# An antibody Fv against a RelE/ParE family toxin

## The starting design

The starting design is an antibody Fv that sits across a helical face and neighboring loops of its target, a type II toxin-antitoxin system RelE/ParE family toxin from Bacteria candidate phyla. Every structure and binding outcome here comes from computation, with nothing measured.

Target: MMKVSADKRIEQFLGKLPKEDKARVNRTVQFFKDKGFLLDERYLKKLTKSIWELRPGRVRLLFGVVNDEAVVVNGFIKKTQKTPKKEIDLALNRIKKYL

Starting design: VH: EVQLQESGPSLVKPSQTLSLTCSVTGDSIDRDMWSWIRKFPGNKLEYMGYIDIYGDTLYHPSLKSRISITRDTSKNQYYLQLNSVTTEDTATYYCASDSNLVWGAGTTVTVSS VL: DIVLTQSPATLSVTPGDSVSLSCRASQSVSSYLHWYQQKSHESPRLLIKYASTSMSGIPSRFSGSGSGTDFTLSINSVETEDFGMYFCQQGRSDPKTFGGGTKLEIK

Here is the predicted structure of the unmutated complex.
């Protein structure tokens, strides 16, 4: 069972989501906790050597792994097919504080 | 331990709708991807489609016009409907958990006049 | 659709022989490739998940290898209970697909 935590900024982002988006986030995070990294690409994708993306519906959650724990450090609503470089760079910068 | 059991008719007439139920124990229906798979005479397997953790579906393109997969979380069951069947739909039908990679025992459906 | 080509279609062997069953994907499925055994009048039995992870209770003579497009199921010293059909299945891309199967039969 995978441990998942979030940066405080992500808690604020999640709190502002519409109910339907929150429900999809909750279900996908639980699915990831239960199954780990073997999820279908519709739910989980590796973006870089150190940054992963959970994909609950239109929401994107970027995380890194620290001490066997997934730490979500960026979240946004998908606007394009590819994850913007700015979002990946922000996740990379934020994860440094947890290393 | 996840267990799956198929139920439904063993004989369906051409042009009718085939309806099957999968009853699931040991996991909640909304915590996995749940699929229908069939095995034809001659031992060919076809992955017919699935219903995902959100209740969204994906179907094999060859079946998309005729197939429907639904679920009932209160009964912990999911369902297959296949419209306008022909003798070519004669097969053993299995329900399966995608993440646990566990199959039901299967139910043989014959489509015949 | 990702096409999985299993070869050979039929493999005739004497108990005690060691064999390799091939599954080739038309495009990469990474490690999302599973191996099933199906004996007459039984449900498919999962042997190997994610290319190389053996399921609990599967005899050690079964092993899986490969990634990407080329996968192998190896059976070291075939026993009489091993005869039957073997299928590979990819779980990476929709629609999920199966190979055509390899029949393992007694020579």

Numbering is sequential along each chain. Binder residues are labeled heavy or light, and all others belong to the target.

The heavy chain covers the helical face, where heavy D30 pairs with R27, heavy D56 pairs with R24, and CDR-H3 lies against F31 and K35. Heavy I53 packs between R27, F31 and Y43, while heavy Y50 and heavy D52 hold R42. The light chain meets the loop around L38 and D40. Each candidate is compared with its parent, the best design so far.

## The helical face and the D40 loop

The first candidate combines heavy D30K and heavy Y54F. In the parent, the aspartate forms a salt bridge with R27, and the tyrosine rests on R24, R27 and Y43 while hydrogen bonding to T28. Predicted affinity is much lower, and no reliable pose emerges. Lysine may repel R27, but the lost hydroxyl could also contribute.

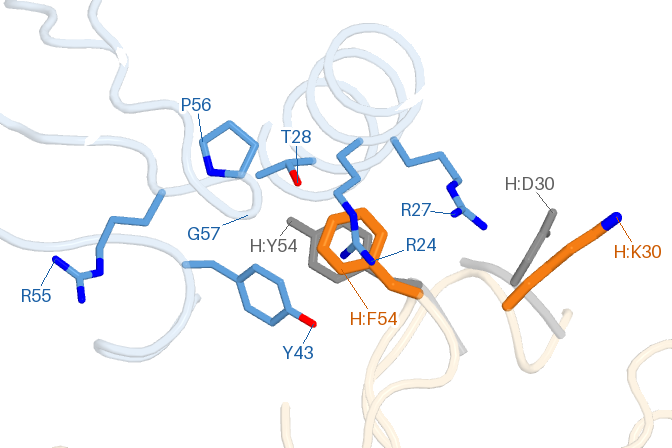
Heavy D30K and Y54F near R24, R27, T28 and Y43, with old side chains gray, new ones orange and target residues blue. Dashes in these pictures mark polar contacts in a single prediction; the text counts only contacts that most of the models share.

Heavy Y54E replaces the same tyrosine, alone this time. The mutation is predicted to be tolerated, with little change, and the parent stays. Glutamate still lies against R24 and R27 and forms a salt bridge with R27, while heavy D30 loses its own. The new charge pair may offset the missing T28 and Y43 contacts.

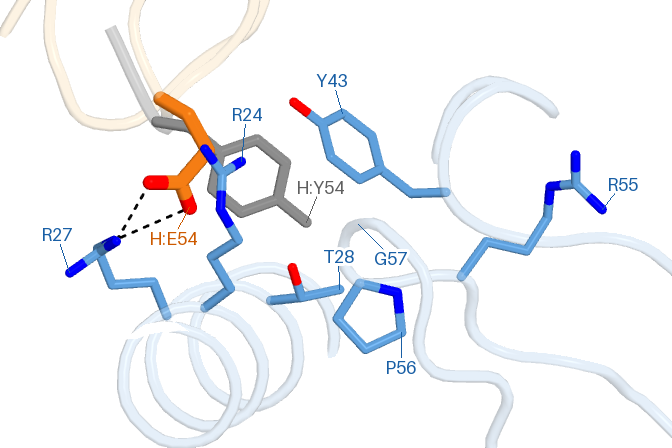
Heavy Y54E beside R24, R27, T28 and Y43.

Heavy R31Y and light R92Y replace two peripheral arginines, the first grazing F31, D34 and K35, the second grazing E41. The predicted effect is strongly negative. The complex cannot be placed with confidence, though lost positive charge near D34 and E41 is a plausible cause.

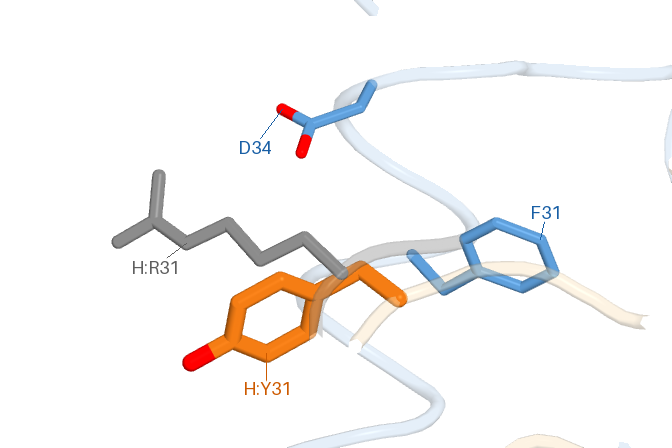
Heavy R31Y with F31 and D34.

Light K96D reverses the charge of a CDR-L3 lysine that pairs with D40. This is computed to be highly unfavorable. No dependable pose results, probably because an attraction to D40 becomes a repulsion.

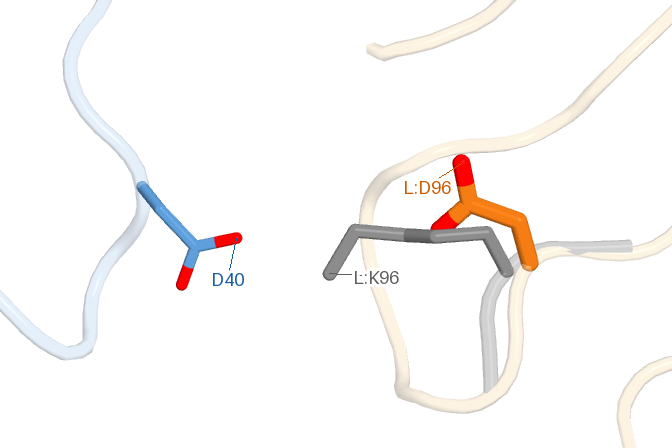
Light K96D near D40, with the variant laid onto the parent's pose.

Heavy D30L changes the partner of R27, and light G91P changes a glycine that brushes D40. Predicted affinity is lower and the pose is uncertain. Leucine cannot form the salt bridge and proline may constrain CDR-L3, so either could be responsible.

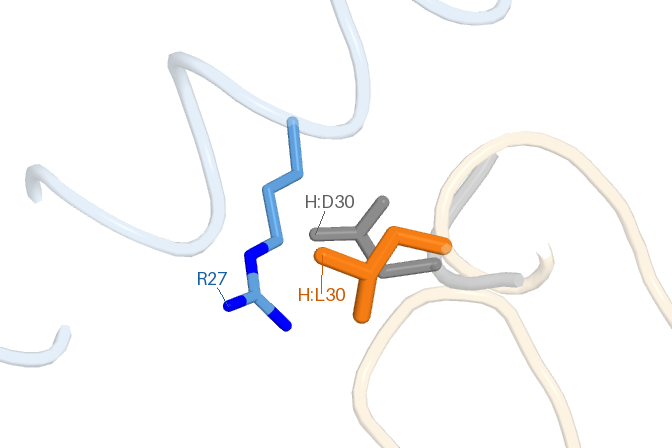
Heavy D30L next to R27.

Heavy D30Y with heavy Y54M again alters both the aspartate facing R27 and the tyrosine that reaches T28. The pair is predicted to be damaging. Without a trustworthy pose the cause is unclear, although neither new residue offers R27 a negative charge.

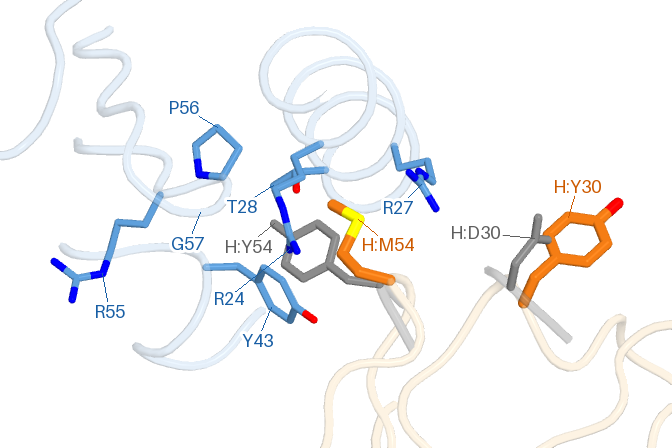
Heavy D30Y and Y54M among R24, R27, T28 and Y43.

## CDR-H1, CDR-L1 and CDR-H3

Heavy D32N and light Y32R change residues that only skim F31 and L39, respectively. Predicted affinity is higher, and this candidate becomes the parent. Light R32 hydrogen bonds to the L39 backbone and forms a salt bridge with E41, while heavy N32 stays in slight contact with F31 and K35. A cation suits this acidic loop and may explain the gain, but the mutations are not tested separately.

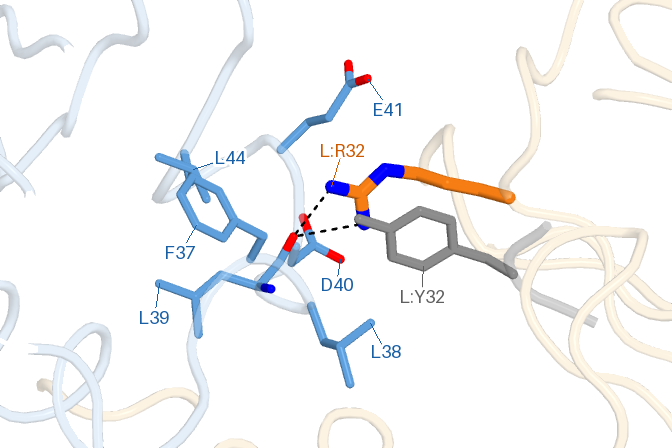
Light Y32R along L38, L39, D40 and E41.

Heavy N32R and heavy N100V replace two asparagines that now just reach K35, the first also brushing F31. The predicted effect is negative. Arginine only grazes F31, and valine makes no lasting contact. K35 loses its packing with heavy S99 and a salt bridge that heavy D27 makes in the parent, and light R32 loses its bridge to E41. Added positive charge near K35 may be disruptive.

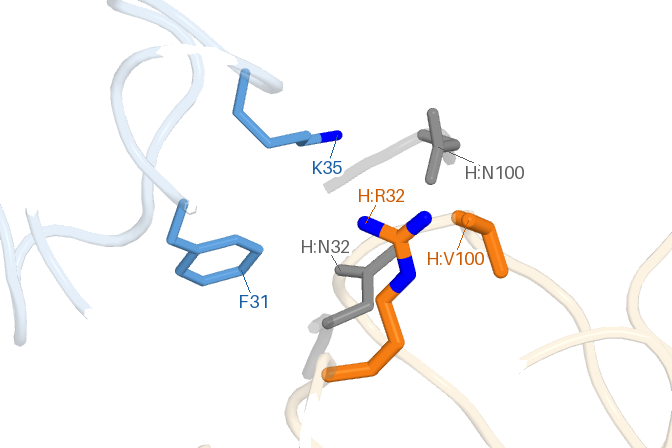
Heavy N32R and N100V near F31 and K35.

Heavy S99T adds a methyl group to a serine lying against F31 and K35. It is computed to be favorable and is carried forward. Threonine keeps both contacts, and heavy N32 now packs against F31, although heavy I53 loses a backbone hydrogen bond to R27. The branched side chain likely fills this spot more snugly.

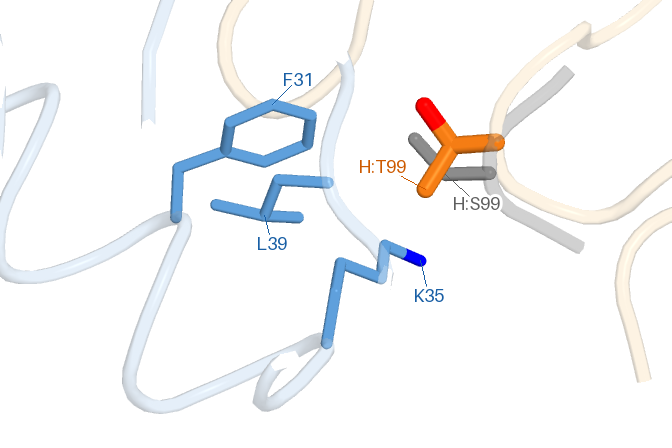
Heavy S99T with F31, K35 and L39.

## Contacts across both chains

Heavy Y54F removes the hydroxyl that bonds to T28, and light R92S replaces an arginine that pairs with E41 in this parent. Together they lower predicted affinity. Phenylalanine keeps R24 and R27 but loses T28 and Y43, and serine scarcely reaches E41. Either set of lost contacts could account for the drop.

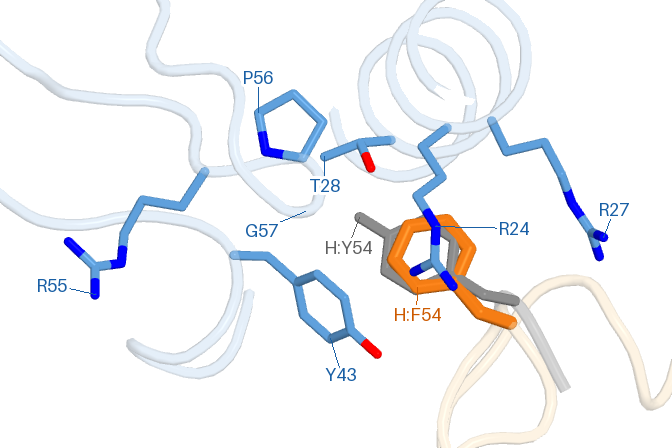
Heavy Y54F against R24, R27, T28 and Y43.

Heavy R31N and heavy D56N neutralize an arginine resting on Q30 and the aspartate paired with R24. This candidate is computed to be unfavorable. Heavy N31 gains a hydrogen bond to D34, but heavy N56 only brushes R24. The new bond may not make up for the lost salt bridge.

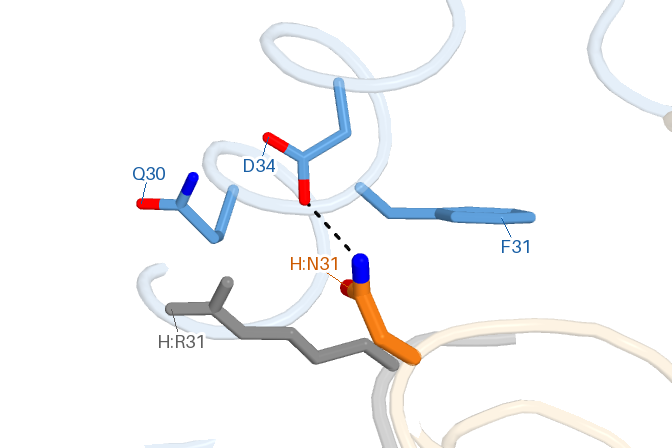
Heavy R31N near Q30, F31 and D34.

Heavy N32D and light R32Y restore the starting residues in place of the asparagine packed against F31 and the arginine bonded to L39 and E41. Predicted affinity is far lower. Tyrosine keeps the L39 backbone hydrogen bond, but the E41 salt bridge is gone and aspartate only skims F31 and K35. This supports the earlier pair of mutations without separating their effects.

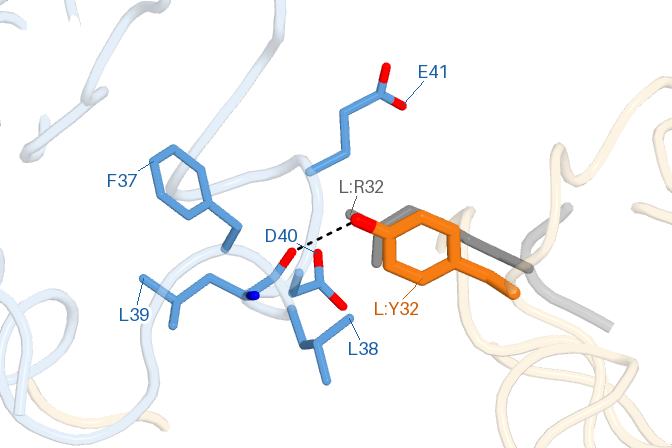
Light R32Y beside L38, L39, D40 and E41.

Heavy D30S and heavy Y54F change the residues that bond to R27 and T28. The predicted effect is negative. Serine has no stable target contact, and phenylalanine keeps the tyrosine's packing without its hydrogen bond. Because heavy Y54E is tolerated without that bond when it supplies an acid, losing the charge partner of R27 is a plausible cause.

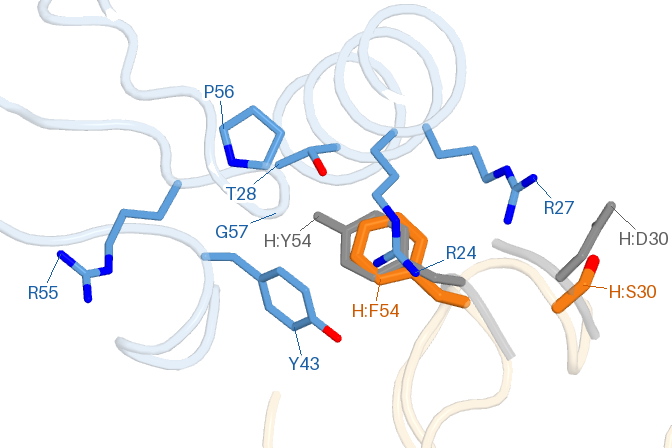
Heavy D30S and Y54F around R24, R27, T28 and Y43.

## The F31 and K35 patch

Heavy N32M puts a longer, nonpolar side chain where asparagine meets F31. It is predicted to be severely damaging. Methionine lies against K35 instead. Together with the arginine candidate, this suggests that long side chains fit poorly here, though the contacts do not explain so large a drop.

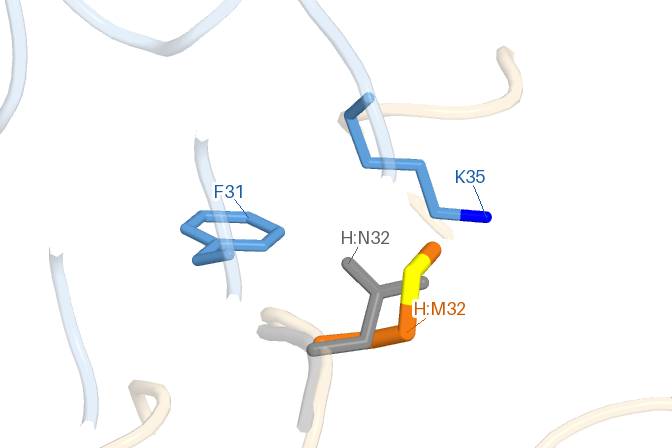
Heavy N32M with F31 and K35.

Heavy D98N and heavy N100E shift a negative charge along CDR-H3. The aspartate has no consistent target contact, and the asparagine only grazes K35. The pair is predicted to be advantageous and is kept. Heavy E100 packs against K35 and forms a salt bridge with it, while heavy N98 brushes D40. Heavy N32 and heavy T99 no longer pack against F31. Pairing with K35 and removing an acid near D40 may both help.

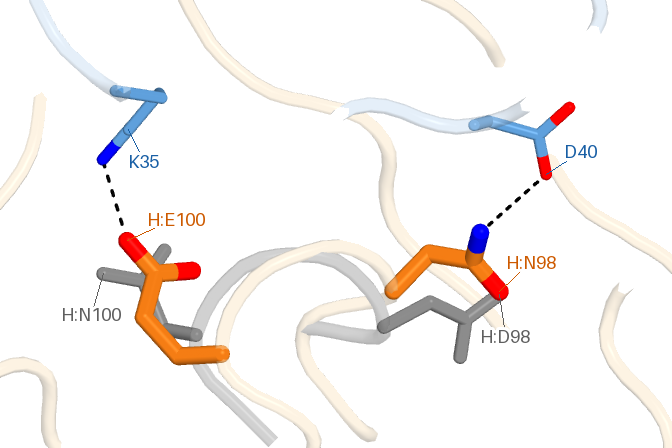
Heavy D98N and N100E near K35 and D40.

## What the target wants

That last candidate is the best overall, with a confidently modelled interface and much higher predicted affinity than the start. It carries heavy D32N, D98N, S99T and N100E, plus light Y32R.

Final design: VH: EVQLQESGPSLVKPSQTLSLTCSVTGDSIDRNMWSWIRKFPGNKLEYMGYIDIYGDTLYHPSLKSRISITRDTSKNQYYLQLNSVTTEDTATYYCASNTELVWGAGTTVTVSS VL: DIVLTQSPATLSVTPGDSVSLSCRASQSVSSRLHWYQQKSHESPRLLIKYASTSMSGIPSRFSGSGSGTDFTLSINSVETEDFGMYFCQQGRSDPKTFGGGTKLEIK

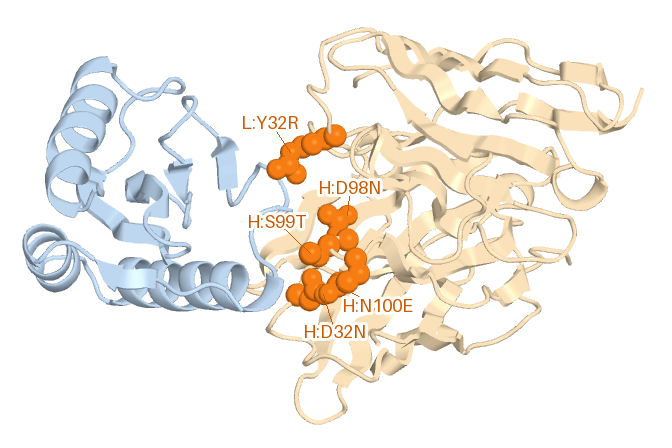
The final complex, with the target pale blue, the binder pale orange and side chains that differ from the start as orange spheres.

The predictions favor matching charges patch by patch. Basic target residues take acids: heavy D56 for R24, heavy D52 for R42, and heavy D27 and E100 for K35. They also favor keeping heavy D30 near R27, although that salt bridge is absent from the final model. Acidic residues take cations: light K96 for D40, light R32 and R92 for E41, and heavy R31 for D34.

Between these charges, heavy M33, I53 and Y54 pack around Y43, with heavy Y50 on R42 and light Y50 on L38. Heavy position 54 also tolerates glutamate. Compact polar residues are favored near F31 and K35, namely asparagine at heavy 32 and threonine at heavy 99.

The clearest things to avoid are an acid at light 96 and methionine at heavy 32. Removing the other charged partners also looks unfavorable, though that evidence comes from paired mutations.